Binder variants against the Marinobacter abasic site processing protein

The target is the abasic site processing protein from Marinobacter.

Target sequence: MCGRFTFYTPPDTLILEFFPEGMEVDGHFDPSYNIPPGTGIPMIRKTMTGTLIMAHSHWGFRPAWADQKAPAPINARAETAATSKYFRDAFAHHRCLIPANGWYEWQQTEHGKEPHYITPMDSGKYPAIFFAGLWTPREGDETTACAIITEPASEHLKHIHERQPVVLDPACLRDWLNPEISDRSQVRSVTHRLDPEQLKAVPVSPEVNNPRHNSPDLIRET

Starting minibinder sequence: MDVNYIEVFDMWDERGPYKSVYADGKRKLSEEEKEKLKEEVRKLIYKEYNLDESYRVDVELYLDDR

Structure prediction before any mutation:
């Protein structure tokens, strides 16, 4: 399950490398090496006028029809998102991207939970990666909430954890965001994963367990 | 079981990962009926996900009575 990730690539680099047509950046995005659930995270979506915007979104998805006491999950399972009462409207109409540099998973071992950092092998080729996400307006204000879509882990990652975020191939980012594509089979036909062989997993310090730690040292292989 | 819909969510908080279960009831339930239903759903989740009983499973009933 993706419940902690990094984002330290400057927004200008995202625009240059992935969105040369431009993207509005709403707010300030300090580098983070330890983004926890239930916080404001960077989220990229297409506006009603067709422009791209990156803004903070609350990581914890509760649809507008749900009671305020209802769960606010941080993940949506790809297997069921298109039909889930919680997610199906967002899957059709409110897809987004969560930019990242990598994410953490805790491997269950005989010695307890051991953190690993999963990131591109070649950071020059992939100065950022993009999780497939779903967003919703938050009741009574202009802010949004979001969840990261997950799937079964690829073969070389499943020994760490059984699930992973859906990491999109950069070639399909526009189609994933396209509000004119709303039929579930159409969405699936345009959605492509980054080649899993482009990702590596390295063990990291348990200092990452404390979500208040935010240091480049957290991603260092131990 | 007296529900229209059950969904299992992957959740996270400061204690780590857990399962949360949303169940949409067919009708308004008494507190006693709610507790019985929560226990039935919890048992189903432990069985269906092959979970050890130390794994946290929170069951919440959310009634859509509008």
């Amino acid at each position: 399950m993706c419940g902690r990730f990094t984002f330290y690539t400057p927004p200008d680099t995202l625009i240059l490398e992935f969105f040369p047509e431009g993207m509005e950046v709403d707010g300030h995005f300090d580098p983070s090496y330890n983004i926890p659930p239930g916080t404001g995270i960077p989220m990229i979506r297409k506006t009603m006028t067709g422009t791209l915007i990156m803004a903070h979104s609350h990581w914890g998805f509760r649809p507008a029809w749900a009671d305020q006491k209802a769960p606010a999950p941080i993940n949506a399972r790809a297997e069921t998102a298109a039909t889930s009462k919680y997610f199906r409207d967002a899957f059709a109409h409110h897809r987004c991207l969560i930019p990242a540099n990598g994410w953490y998973e805790w491997q269950q071992t005989e010695h307890g939970k051991e953190p690993h950092y999963i990131t591109p092998m070649d950071s020059g080729k992939y100065p950022a990666i993009f999780f497939a996400g779903l967003w919703t307006p938050r009741e009574g204000d202009e802010t949004t909430a979001c969840a990261i879509i997950t799937e079964p882990a690829s073969e070389h990652l499943k020994h760490i954890h059984e699930r992973q975020p859906v990491v999109l191939d950069p070639a399909c980012l526009r189609d994933w965001l396209n509000p004119e594509i709303s039929d579930r089979s159409q969405v699936r036909s345009v959605t492509h994963r980054l080649d899993p062989e482009q990702l590596k997993a390295v063990p990291v310090s348990p200092e990452v367990n404390n979500p208040r730690h935010n240091s480049p040292d957290l991603i260092r292989e131990t | 079981m007296d529900v229209n819909y059950i969904e299992v969510f992957d959740m996270w908080d400061e204690r780590g990962p857990y399962k949360s279960v949303y169940a949409d009831g067919k009708r308004k339930l008494s507190e006693e009926e709610k507790e019985k239903l929560k226990e039935e759903v919890r048992k189903l989740i432990y069985k269906e996900y092959n979970l050890d009983e130390s794994y946290r499973v929170d069951v919440e009933l959310y009634l859509d009575d509008r």

However plausible they look, all structures and binding effects here are computed, not measured.

In terms of binding, is the Glu7→Leu variant an improvement or a regression over the starting design, the initial reference?

Prediction: A regression. Glu7, on the binder's first strand, forms a hydrogen bond with target Ser84. A leucine side chain cannot make that bond, and the variant has no reliably modelled position on the target. The starting design remains the reference.

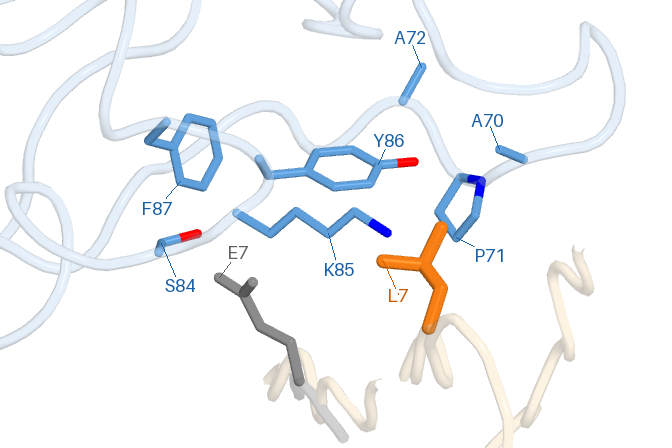
Glu7→Leu overlaid on the reference pose near target Ser84 and Lys85, with the old side chain gray, the new one orange and target residues blue. Each close-up shows one of several predicted models, with close polar atoms joined by dashes; only those that persist from model to model count as bonds in the text.

What is the best estimate of whether Glu60→Tyr strengthens, weakens or preserves binding?

Prediction: It greatly strengthens it. Glu60, on the binder's third strand, has no steady partner, whereas tyrosine hydrogen-bonds to target Asp67 and lies against Asp67, Lys69, Ala70 and Pro71 in that loop. The ring probably helps by covering surface that glutamate leaves unused. Binder Lys19 also ceases to sit near the like charge of target Arg77. This variant becomes the reference.

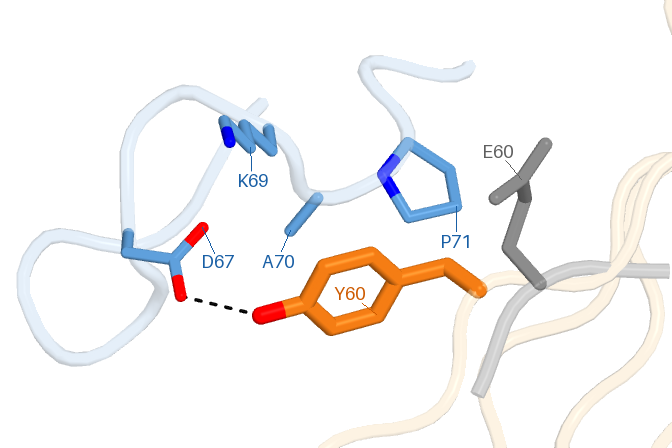
Glu60→Tyr with target Asp67, Lys69, Ala70 and Pro71.

Glu7→Leu, now with Tyr60 in place: keep or toss, binding-wise?

Prediction: Toss; modelled binding worsens sharply. Again the mutation removes the group that bonds to target Ser84, and the binder cannot be placed with confidence. Tyr60 apparently does not make up for the loss.

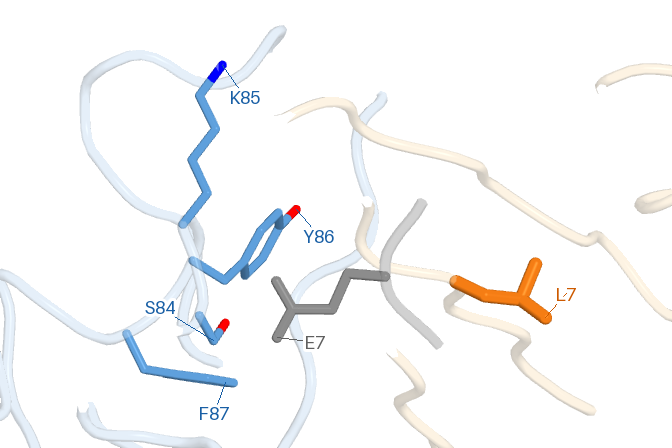
Glu7→Leu with target Ser84, Lys85, Tyr86 and Phe87.

Would one anticipate the Tyr22→Phe variant binding less well than the reference?

Prediction: No, comparable binding is anticipated. Tyr22, on the binder's second strand, rests against target Trp65, Pro71 and Tyr86. Phenylalanine keeps both aromatic neighbours and trades Pro71 for Lys85. Elsewhere, binder Tyr62 reaches target Trp65, while binder Met11 leaves target Pro73. The hydroxyl seems dispensable, but removing it brings no clear gain, so Tyr22 stays.

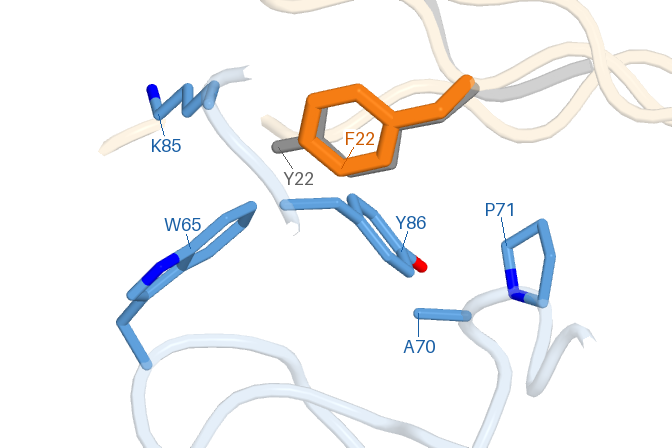
Tyr22→Phe with target Trp65, Pro71, Lys85 and Tyr86.

For binding, is Asp24→Glu an improvement or a regression over the reference?

Prediction: An improvement. Asp24, on the binder's second strand, forms a salt bridge with target Lys85. Glutamate keeps the bridge and also nestles against the lysine, plausibly because its extra methylene gives it more reach. Meanwhile, binder Tyr62 takes over the hydrogen bond and packing with target Asp67 from binder Tyr60, which also loses touch with target Ala70. The new reference carries Glu24 and Tyr60.

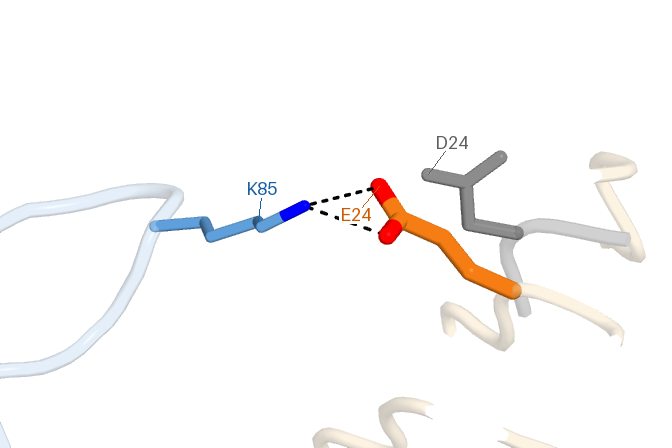
Asp24→Glu with target Lys85.

Is Tyr5→Asp estimated to strengthen, weaken or preserve binding?

Prediction: It weakens it, by this estimate. Tyr5, on the binder's first strand, lies against target Lys85 and hydrogen-bonds to its backbone. Aspartate only grazes that lysine, which suggests that a complementary charge is no substitute for size and reach here. Binder Glu7 gains contacts with target Ser84 and the Lys85 backbone, and the bond to target Asp67 passes from binder Tyr62 to Tyr60, but these shifts do not compensate. Tyr5 is retained.

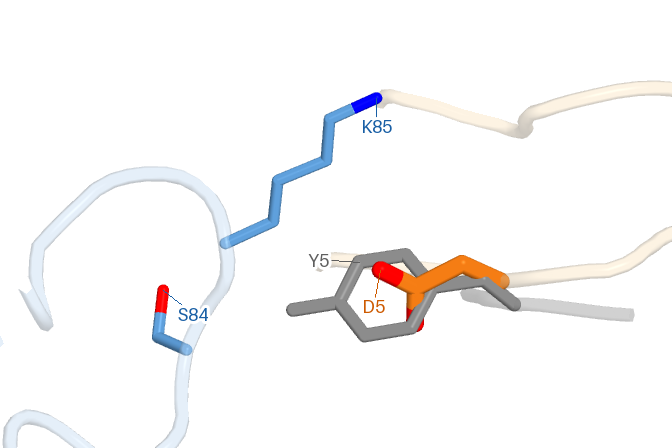
Tyr5→Asp with target Ser84 and Lys85.

Glu24→Arg: keep or toss, as far as binding goes?

Prediction: Toss; computed binding worsens. The salt bridge and packing with target Lys85 disappear, and arginine finds no lasting partner, as might be expected of a positive side chain facing a lysine. Binder Tyr5 also loses its bond to the Lys85 backbone, although binder Tyr22 picks up target Ala70.

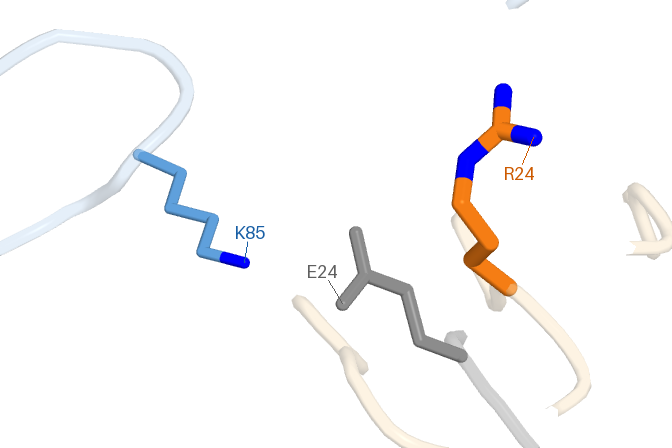
Glu24→Arg with target Lys85.

With Glu24 in the binder, would one expect Tyr22→Phe to bind less well than the reference?

Prediction: No, similar binding is expected. Either ring sits against target Trp65 and Tyr86, again suggesting that the hydroxyl adds little. Binder Tyr60 regains target Asp67 and Ala70, taking the Asp67 hydrogen bond from binder Tyr62, while binder Asp10 and Glu24 lose their packing with target Met1 and Lys85, respectively. The reference is unchanged.

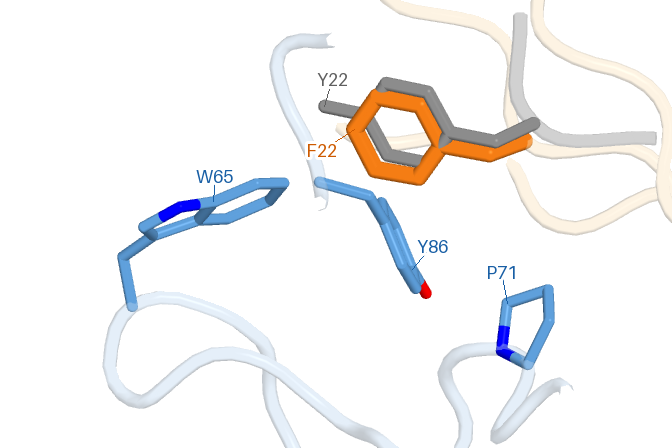
Tyr22→Phe with target Trp65, Pro71 and Tyr86.

In binding terms, is the Glu7→Met variant an improvement or a regression?

Prediction: A large regression. Methionine is about as long and flexible as glutamate, but lacks the carboxylate that bonds to target Ser84. No dependable bound arrangement emerges, so length alone appears insufficient. The binder keeps Glu7.

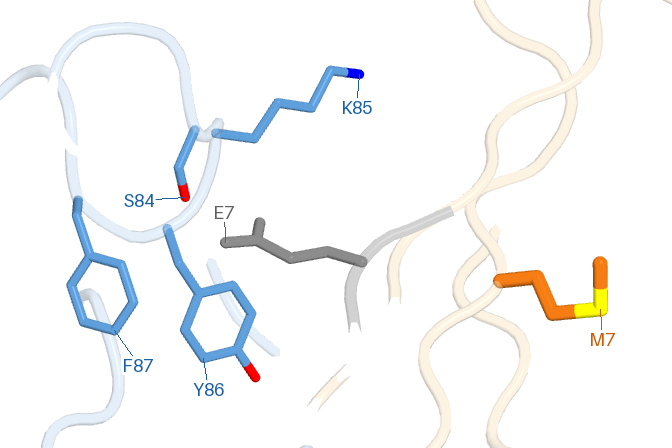
Glu7→Met overlaid on the reference pose, with target Ser84, Lys85, Tyr86 and Phe87.

By the best estimate, does Asp2→Glu strengthen, weaken or preserve binding?

Prediction: It preserves it. Position 2 lies in a binder loop, and neither side chain touches the target consistently. Lengthening an acid there presumably leaves the interface as it is, and the mutation is not carried forward.

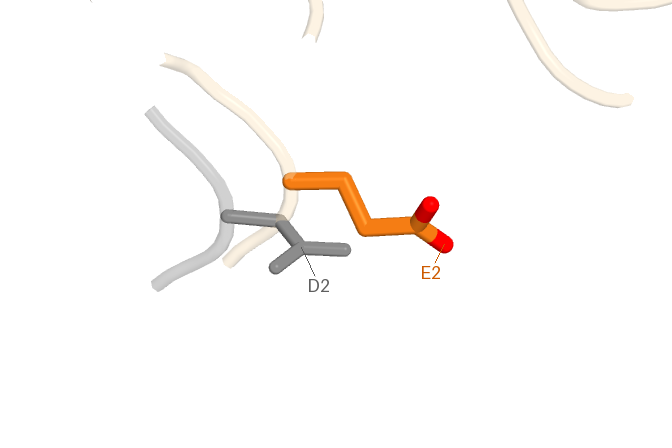
Asp2→Glu, with no target residue near enough to be drawn.

Tyr5→Trp: keep or toss, binding-wise?

Prediction: Either; modelled binding is about the same. Tryptophan gives up the hydrogen bond to the backbone of target Lys85, but still leans on that residue and adds target Trp65. Binder Tyr22 gains target Ala70 and Pro71, and the bond to target Asp67 moves from binder Tyr62 to Tyr60. Binder Asp10 and Glu24 both lose some packing. The broader ring contact may offset the losses. The reference retains Tyr5.

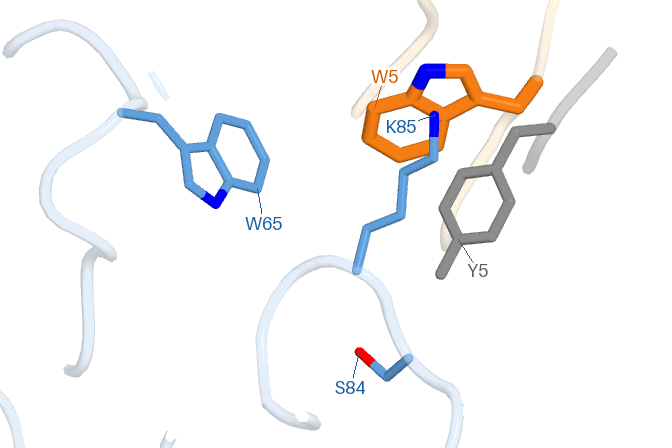
Tyr5→Trp with target Trp65, Ser84 and Lys85.

Would one anticipate the Glu7→Val variant binding less well than the reference?

Prediction: Yes, much weaker binding is anticipated. Valine generally suits a strand, but its side chain offers target Ser84 no hydrogen bond, and the binder's placement becomes uncertain. Leucine, methionine and valine differ in shape yet all fare poorly, which points to the missing polar, charged group as the likely cause. Glu7 stays.

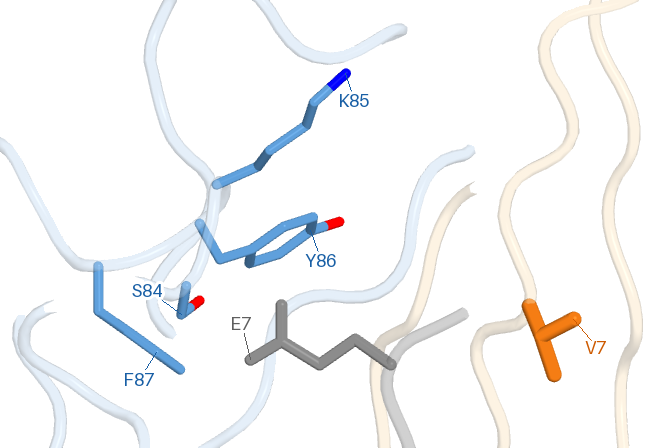
Glu7→Val overlaid on the reference pose, with target Ser84, Lys85, Tyr86 and Phe87.

Is Tyr60→Phe an improvement or a regression in binding?

Prediction: Neither; it performs on par. In the current reference, binder Tyr60 rests against target Lys69 and Pro71 without a hydrogen bond to Asp67, and phenylalanine does the same. The ring therefore seems to be the useful part in this setting. Binder Asp10 slips away from target Met1 at no evident cost. Tyr60 is retained.

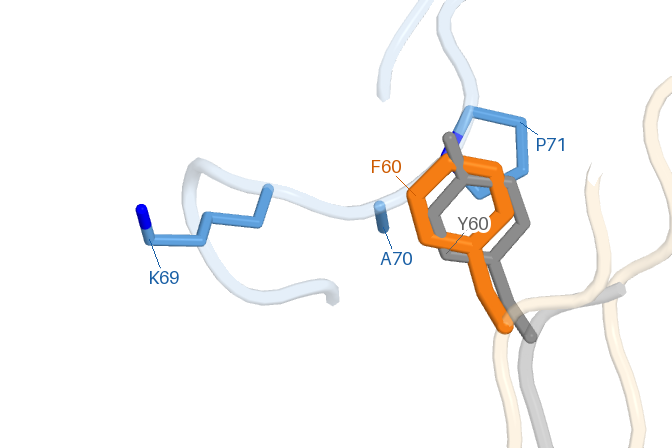
Tyr60→Phe with target Lys69, Ala70 and Pro71.

Is Asp10→Glu likely to strengthen, weaken or preserve binding?

Prediction: It preserves it, by this estimate. Asp10, on the binder's first strand, touches target Met1 and forms a salt bridge with target Arg77, whereas glutamate only brushes Met1. Binder Tyr60 replaces Tyr62 at target Asp67 and regains target Ala70. The contacts do not clearly explain why losing a salt bridge costs so little. The reference keeps Asp10.

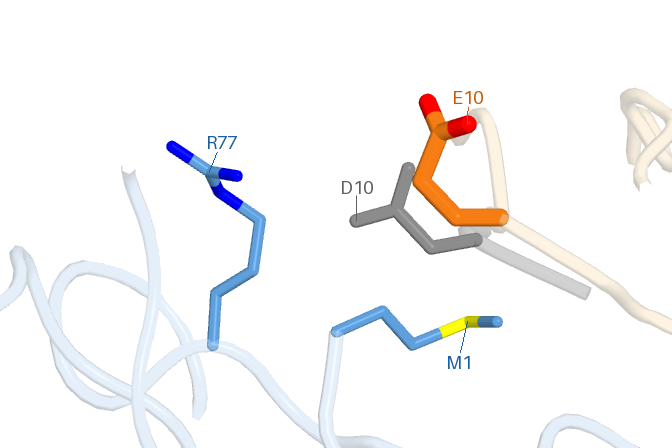
Asp10→Glu with target Met1 and Arg77.

Trp12→Ile: keep or toss, for binding?

Prediction: Keep; computed binding improves. Trp12, on the binder's first strand, contacts target Met1, Pro37 and Trp106. Isoleucine retains only Met1, and binder Asp10 loses its own contact with that residue, so the contacts do not account for the gain. One possibility is that a compact, beta-branched side chain suits the strand better. This variant becomes the reference.

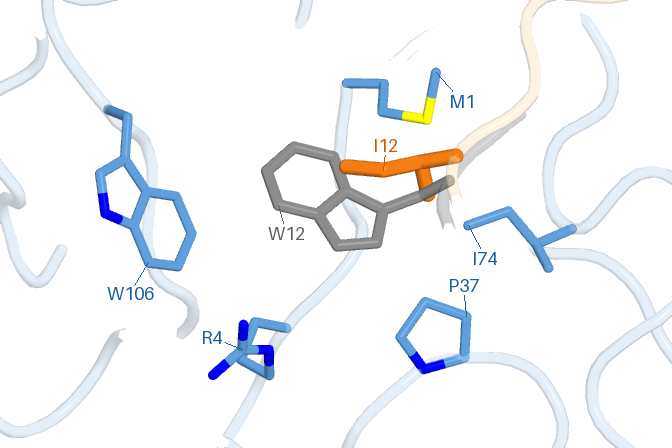
Trp12→Ile with target Met1, Arg4, Pro37, Ile74 and Trp106.

The best design overall combines Glu60→Tyr, Asp24→Glu and Trp12→Ile. It is predicted to bind far better than the starting design, and its interface is modelled with confidence.

Final sequence: MDVNYIEVFDMIDERGPYKSVYAEGKRKLSEEEKEKLKEEVRKLIYKEYNLDESYRVDVYLYLDDR

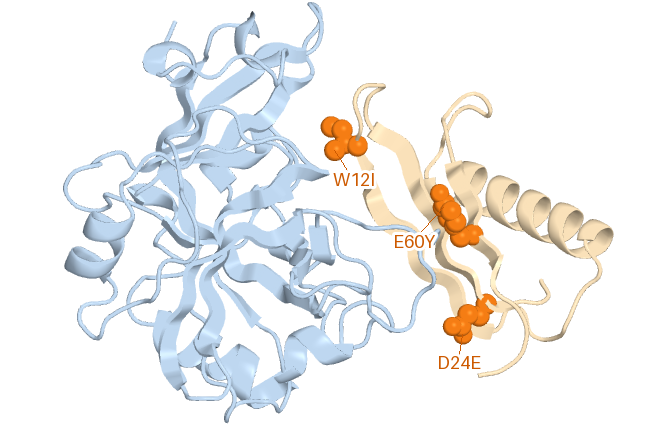
The final complex, with the target pale blue, the binder pale orange and the side chains that differ from the start as orange spheres.

What does this target want from a binder?

The predictions favor strands that present aromatic rings and well-placed acids to the target's loops. Around target Ser84 and Lys85, they favor glutamate at binder positions 7 and 24 and a large aromatic residue, tyrosine or tryptophan, at 5. Tyrosine and phenylalanine serve about equally at binder position 60, against target Lys69 and Pro71, and at 22, against target Trp65 and Tyr86. Beside target Met1, isoleucine is preferred to tryptophan at binder position 12, while positions 2 and 10 accept either acid.

The final model also sets binder Phe9 among target Pro71, Pro73, Tyr86 and Phe87. Binder Met11 and Ser20 meet target Pro73 and Pro71, respectively, and binder Tyr62 hydrogen-bonds to target Asp67 and the Ala70 backbone. No variant tests these binder positions.

The predictions argue against a short acid at binder position 5, a positive charge at 24 and, above all, a nonpolar replacement for Glu7.